# Nanobody substitutions at the helix and strand surface of a pomegranate protein

An isoleucine in a strand of the target, the HPI-like protease inhibitor from Punica granatum, met the starting nanobody in two ways: its side chain touched one binding loop, CDR1, while its backbone hydrogen-bonded to another, CDR3. Beside it, a target helix faced CDR2.

Target sequence: MASIDNPGKSSWPELVGKNGGVAAATIIRENPNVFVEIIPPSVTMITSDYGFNRVRVFVDDCCVVTRVPTIG

Starting nanobody: EVQLVESGGGLVQPGGSLRLSCAASGRTFSIASMAWYRQAPGKGRELVAGILSESFIKYADSVKGRFTISRDNAKNTLYLQMNSLRPEDTAVYYCAAVAPGTEFNRDFLESEYSYWGQGTLVTVSS

Predicted structure:
């Protein structure tokens, strides 16, 4: 329901390869209805649920985005 | 594991300036949502300024035009330049950061911050 209730952008393929902080800022600016979690390699436990208003931003050890940020 | 240490506080006359520094540890400094909060005696903590990136910064209305938040990723340091200081700016100033893997949004809510420094006192008095 959150992605239906969140009519803004839901996927940011263009952010792969960008700095994670820049990516998070872009995501929040473009869709003000979401929360962001930045997931570096040091975070080893994440839930397997679906978050309707959540965007996880996976980064490598250099803080570079490695997966397409997507609502879920 | 993340440690935040504020410095630069002190006694200053109204109209004066101070620059606060927050030295941080941790590999994710450059991507963390960070903020300066302050707490005057007998009051709750309030947001002063928050930063996600150079292009995404929020200021409390009471400090807009007078304070500037910035960070230097090479030095792992967050700054608060405080100009045109007023007696009502007297408070303990805290540096705060969102932990990796926790949710945050554009409002820089106090509850999103897991790491806090010990605070640095700013006193603005004649």
């Amino acid at each position: 329901m959150a992605s239906i209730d969140n009519p803004g952008k839901s996927s940011w393929p263009e952010l792969v390869g960008k700095n994670g902080g820049v990516a998070a800022a872009t995501i929040i600016r473009e869709n003000p209805n979401v929360f962001v979690e930045i997931i570096p390699p040091s975070v080893t436990m994440i839930t397997s649920d679906y978050g309707f208003n959540r965007v996880r931003v996976f980064v490598d050890d250099c803080c570079v985005v490695t997966r397409v940020p997507t609502i879920g | 594991e993340v440690q935040l240490v504020e410095s630069g506080g002190g006694l200053v006359q109204p109209g004066g300036s101070l620059r606060l520094s927050c030295a941080a540890s941790g590999r994710t400094f450059s991507i963390a949502s960070m903020a300066w909060y302050r707490q005057a005696p007998g009051k709750g903590r309030e947001l002063v300024a928050g930063i996600l990136s150079e292009s995404f910064i929020k200021y409390a209305d009471s400090v807009k035009g007078r304070f500037t938040i910035s960070r230097d990723n090479a030095k792992n340091t967050l700054y608060l330049q405080m100009n045109s200081l007023r007696p009502e700016d007297t408070a303990v100033y805290y540096c705060a950061a969102v932990a990796p893997g926790t949710e945050f949004n554009r409002d820089f809510l106090e509850s999103e911050y897991s790491y806090w420094g010990q605070g640095t006192l700013v006193t603005v008095s004649s």

All complexes described here were modeled, so both structures and binding outcomes are predictions rather than measurements. Numbering runs sequentially along each chain and follows no antibody scheme. Each candidate was made from the parent sequence, meaning the best nanobody up to that point.

## CDR3 and its neighboring loops

Candidate 1 combined S53F, P100L and E103N. Binder S53 had grazed the target helix, P100 had rested on target P40, and E103 had lain against target F35 and the like-charged E37. Computed binding went down sharply. No reliable complex emerged, leaving the cause unresolved.

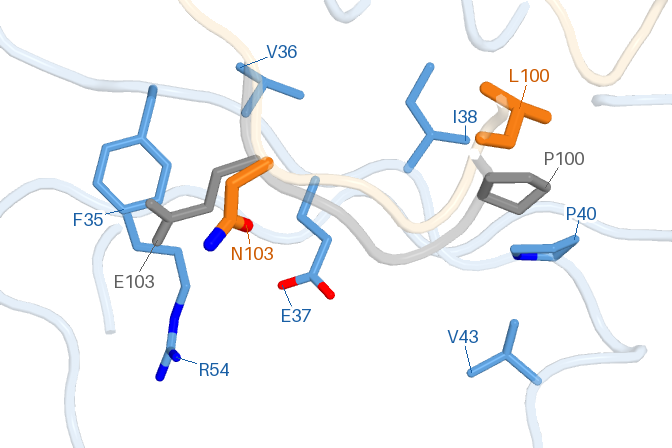
E103N and P100L near target F35, E37 and P40, with old side chains in gray, new ones in orange and target residues in blue. The close-ups each come from a single predicted structure, whose polar contacts are dashed; the discussion ignores those that don't recur across predictions.

Candidate 2 carried S55Q, F104W and N105W. Binder S55 had hydrogen-bonded to target R29, and N105 had touched target F35. Binder F104 had sat among target A24, I28, V36 and I38, pairing its backbone with that of V36. The candidate ranked far lower and had no dependable placement. Adjacent tryptophans may have been too bulky here.

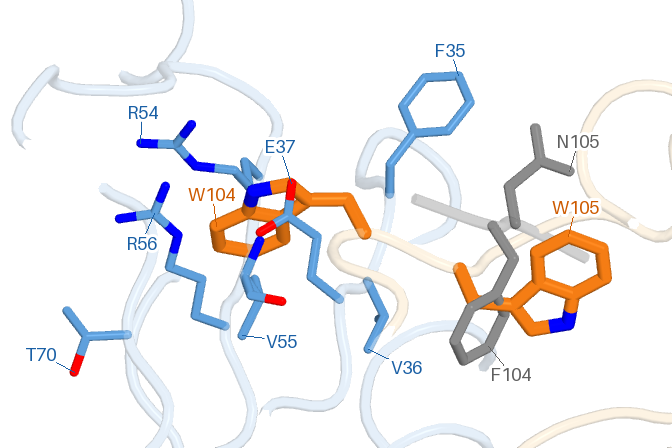
F104W and N105W, overlaid on the parent's pose, near target F35, V36 and E37.

Candidate 3 introduced R27Q, F104P and N105L, changing the same CDR3 pair and an arginine that had formed a salt bridge with target D61. It was predicted to bind much worse, and its position on the target was uncertain. Proline lacks a backbone NH and could have disturbed pairing with target V36, although its effect was not isolated.

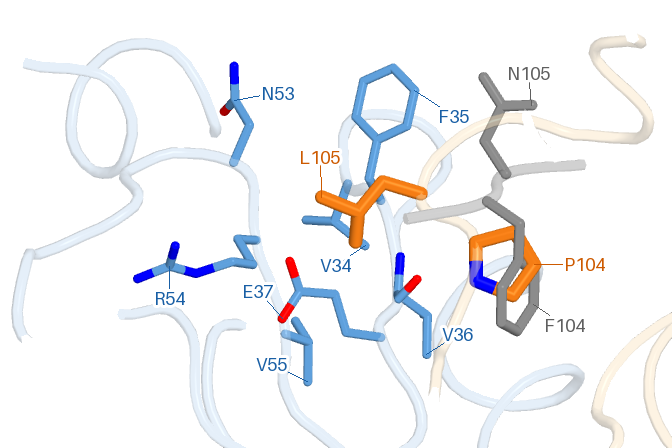
N105L and F104P, overlaid on the parent's pose, beside target V34, F35 and V36.

In candidate 4, Y113M replaced a CDR3 residue with no persistent target contact. The ranking hardly moved, and the starting design remained the parent sequence. Methionine also made no lasting contact, which probably explains the indifference.

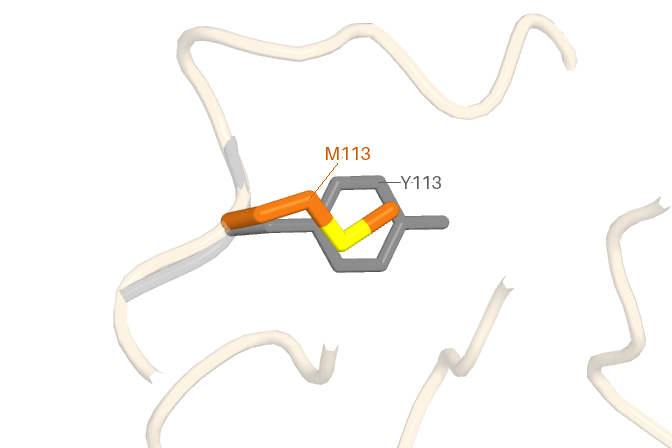
Y113M, with no target residue near enough to draw.

## The target helix and adjacent strand

Candidate 5 brought together L52I, S55D and N105S. Binder L52 had touched target A25, S55 had bonded to target R29 through both backbone and side chain, and N105 had leaned on target F35. Computed binding went up, and this became the parent sequence. Binder I52 reached target A24, A25 and I28, D55 kept only the backbone bond, and S105 still met target F35. Branched isoleucine may have fitted the nonpolar helix face better, but no substitution could be credited alone.

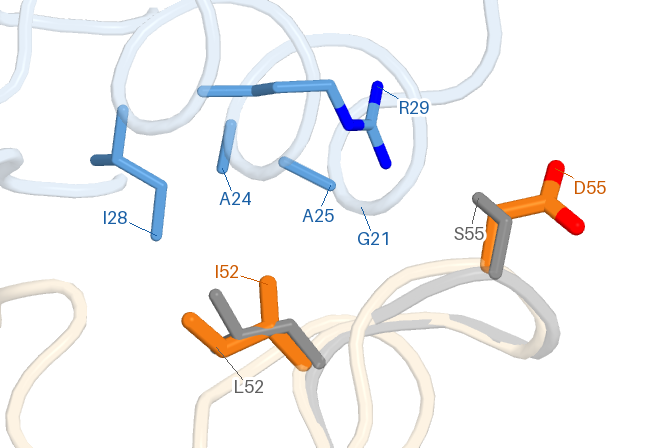
L52I and S55D beside target A24, A25, I28 and R29.

Candidate 6 contained E103M, R106P and S114G. Binder E103 had contacted target F35 and E37, while R106 had touched target I28 and P32 and bonded to the I28 backbone. Binder S114 had no stable partner. The candidate ranked lower. Binder M103 added target R54, but P106 retained only nonpolar contact with target I28, and other helix contacts were both gained and lost. The losses may have outweighed any relief of charge repulsion.

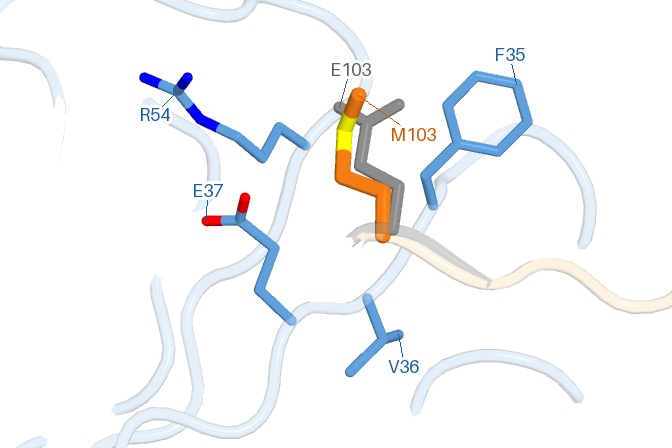
E103M near target F35, E37 and R54.

Candidate 7 made one substitution, F56L, at a CDR2 ring that had lain across target A25, I28 and R29. It was expected to be a stronger binder and became the parent sequence. Leucine kept target A25 and I28. Target I28 also gained contact with binder F104, while losing its contact with binder I52 and its hydrogen bond to binder R106. The smaller hydrophobic residue may have let the loops settle more comfortably around the helix.

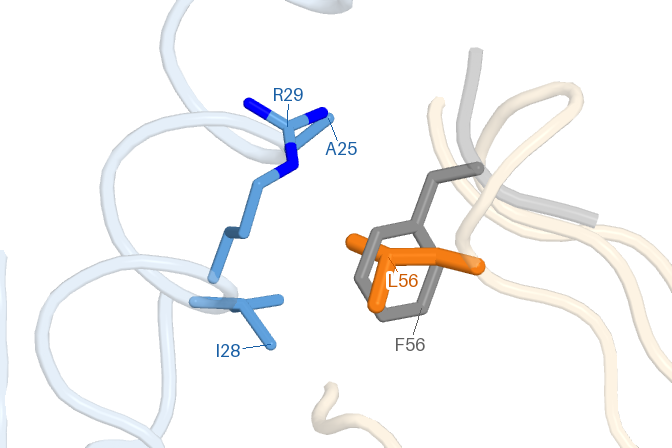
F56L against target A25, I28 and R29.

Candidate 8 combined S30G, F104N and S105R. Binder S30 had brushed target I38, P40 and C63, F104 had covered the nonpolar patch between helix and strand, and S105 had touched target F35. By the score, it was far inferior. Binder N104 hydrogen-bonded to the target V36 backbone but lost the ring's packing, and R105 stayed on target F35. This suggested that hydrogen bonds could not replace hydrophobic coverage, though the other changes may have contributed.

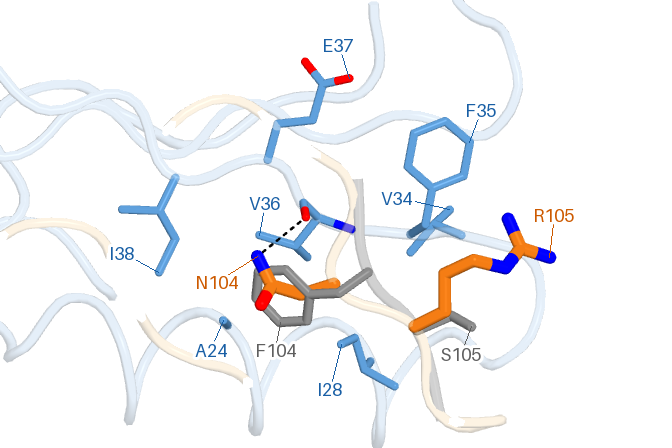
F104N and S105R with target A24, I28, F35, V36 and I38.

S53N, F104W and R106I made up candidate 9. Binder S53 had skimmed target A25, F104 had occupied the nonpolar patch, and R106 had touched target I28 and P32. Computed binding went down steeply, with no trustworthy arrangement of the chains. As in candidate 2, tryptophan may have been too large, but again it came with other substitutions.

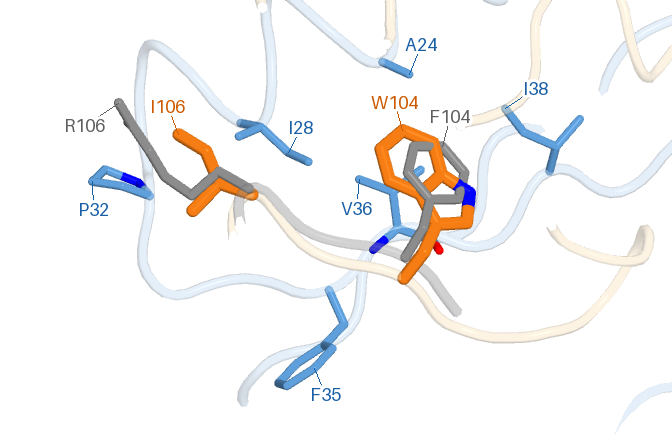
F104W and R106I near target I28, P32, V36 and I38.

Candidate 10 applied the reversion D55S, where aspartate now only grazed target R29. It was predicted to bind about equally well, and the parent sequence was retained. Serine hydrogen-bonded to target R29, perhaps offsetting the loss of a weak charge attraction.

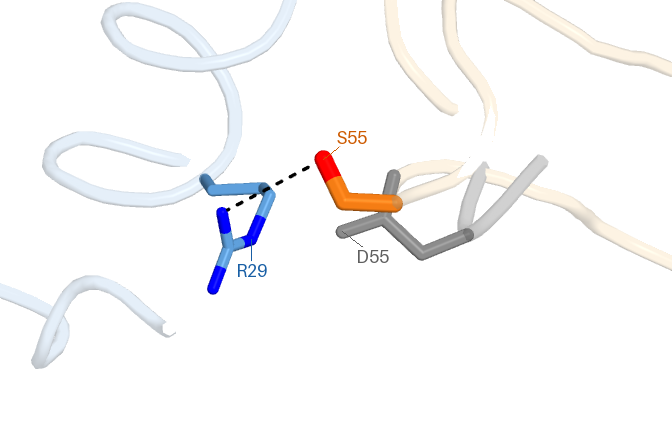
D55S beside target R29.

## The target strand and flanking loops

Candidate 11 carried S30Q, I52M and G101R. Binder S30 had made only glancing contacts, I52 had touched target A25, and G101 had paired backbones with target I38. It was expected to be a weaker binder. Yet binder R101 kept the backbone bond, formed a salt bridge with target E37 and reached target I39, P40 and V43. Binder Q30 met target C63, M52 shifted to target I28, and E103 lost target E37. These contacts did not readily explain the decline.

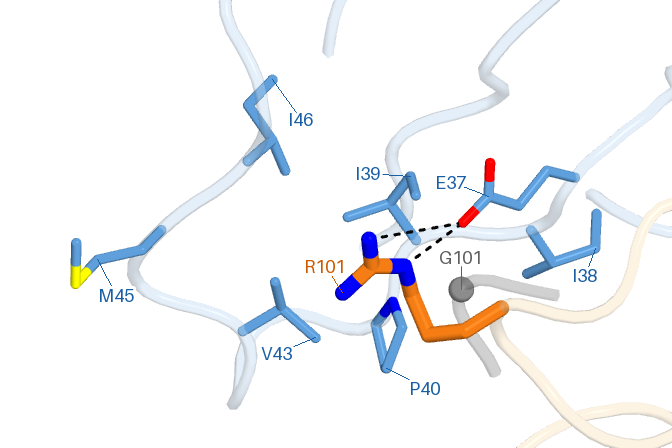
G101R near target E37, I38, I39, P40 and V43.

Candidate 12 introduced P100L, G101I and R106V, whose original residues had engaged target P40, the I38 backbone, and I28 with P32, respectively. It ranked much lower and could not be placed reliably. Proline restricts a backbone and glycine permits unusual turns, so replacing both may have reshaped CDR3.

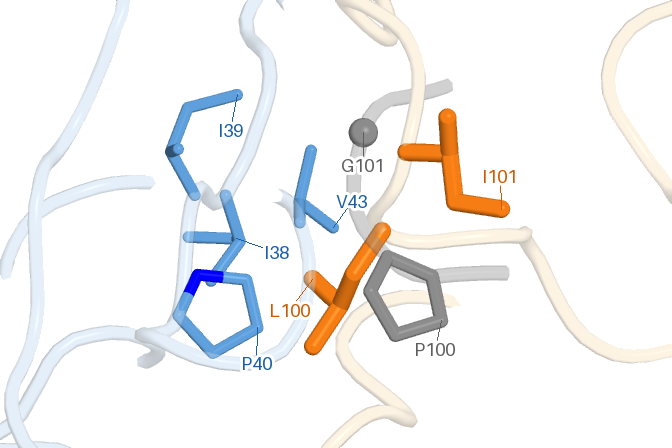
G101I and P100L, overlaid on the parent's pose, near target I38, I39 and P40.

In candidate 13, A32F enlarged a CDR1 residue that had rested against target I38. Computed binding went down. The ring kept that contact and extended to target G20, G21 and C63, so the added bulk may have crowded a space better suited to alanine.

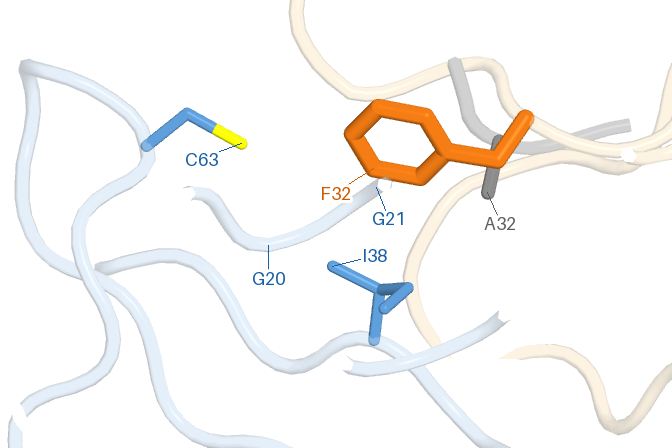
A32F with target G20, G21, I38 and C63.

Candidate 14 contained only F104E, replacing the ring seated among target A24, I28, V36 and I38. It was predicted to bind far worse, and no credible complex formed. The likely reason was lost hydrophobic packing together with the cost of placing a charge on a nonpolar surface.

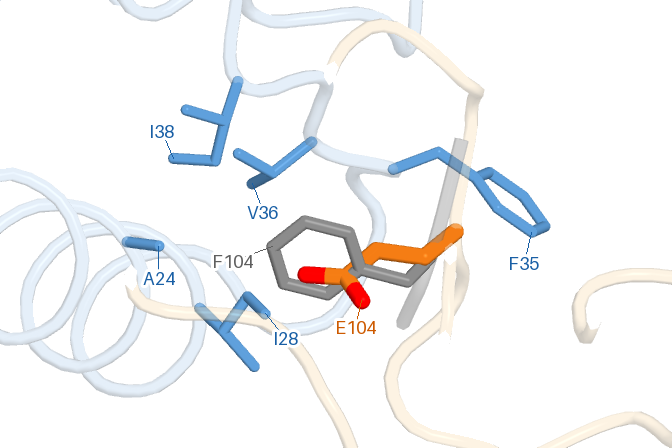
F104E beside target A24, I28, V36 and I38.

Candidate 15 combined F29W, F104M and R106H. Binder F29 had touched target P40, D61 and C63, F104 had spanned helix and strand, and R106 had met target I28 and P32. The result was inferior by the score. Binder W29 added target V59, and H106 bonded to the target P32 backbone. Binder M104 held target V36 and I38 but missed the helix, suggesting that flexible methionine only partly replaced the ring.

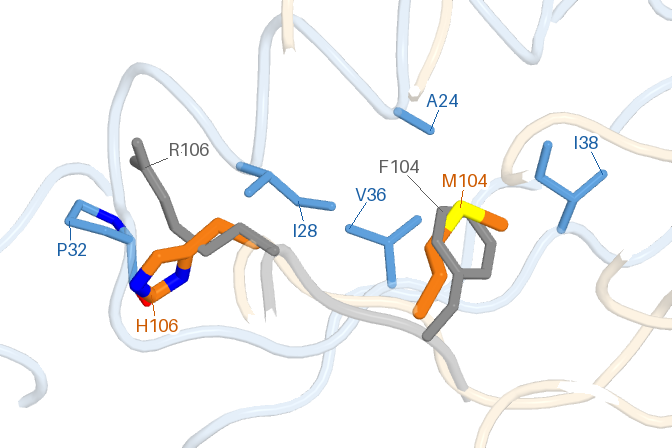
F104M and R106H near target A24, I28, P32, V36 and I38.

Candidate 16 carried A32S, D55Y and F104R. Binder A32 had touched target I38, D55 had brushed target R29, and F104 had filled the nonpolar patch. It ranked far lower, with no well-defined binding position. Arginine was probably as ill-suited to the patch as glutamate, although it was not tested alone.

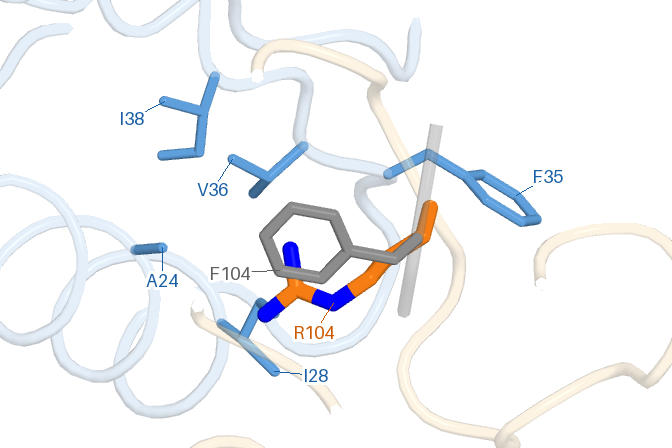
F104R, overlaid on the parent's pose, among target A24, I28, V36 and I38.

Candidate 17 joined F29Y with the reversions D55S and S105N. Binder F29 had lain against target P40, D61 and C63, D55 had skimmed target R29, and S105 had touched target F35. It was predicted to bind better and became the parent sequence. Binder Y29 preserved the ring contacts and added a hydrogen bond to target D61, S55 bonded to target R29, and N105 stayed on target F35. Binder R106 lost target P32. Since D55S alone had been neutral, the tyrosine hydroxyl was a plausible contributor, though its effect could not be separated from the reversions.

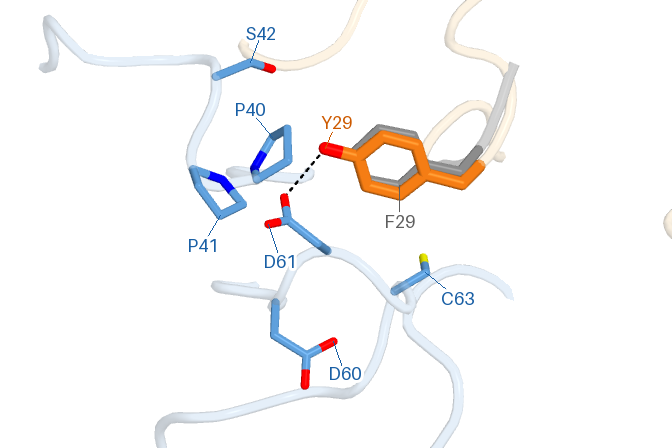
F29Y near target P40, D61 and C63.

## The whole interface

Candidate 17 was the best design overall, ranking far higher than the start with a confidently modeled interface. Its net substitutions were F29Y, L52I and F56L.

Final nanobody: EVQLVESGGGLVQPGGSLRLSCAASGRTYSIASMAWYRQAPGKGRELVAGIISESLIKYADSVKGRFTISRDNAKNTLYLQMNSLRPEDTAVYYCAAVAPGTEFNRDFLESEYSYWGQGTLVTVSS

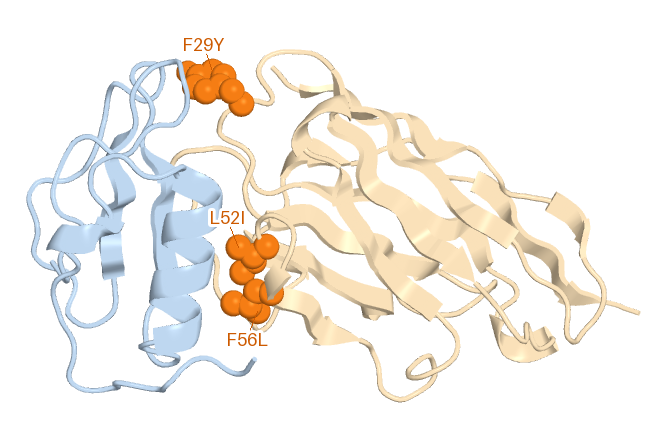
The final complex, with the target in pale blue, the binder in pale orange and side chains that differ from the start as orange spheres.

The predictions favored a binder that paired backbones with the target strand and covered the nonpolar surface between strand and helix. Binder F104 did both, and every candidate that replaced it ranked lower. Binder G101 supplied the backbone bond to target I38, with P100 resting on target P40. Along the helix, the preferred binder residues were aliphatic, with leucine at 56 supported directly and isoleucine at 52 only in combination. Serine and aspartate served about equally at 55. In CDR1, the predictions favored a small alanine at 32 and, less certainly, a tyrosine at 29 that could bond to target D61.

They disfavored charge at binder position 104 and a bulky ring at 32. Combined substitutions also argued for caution with tryptophan, proline, asparagine or methionine at 104, and with replacing binder P100, G101 or R106. Extra contacts, even a new salt bridge, did not ensure better computed binding.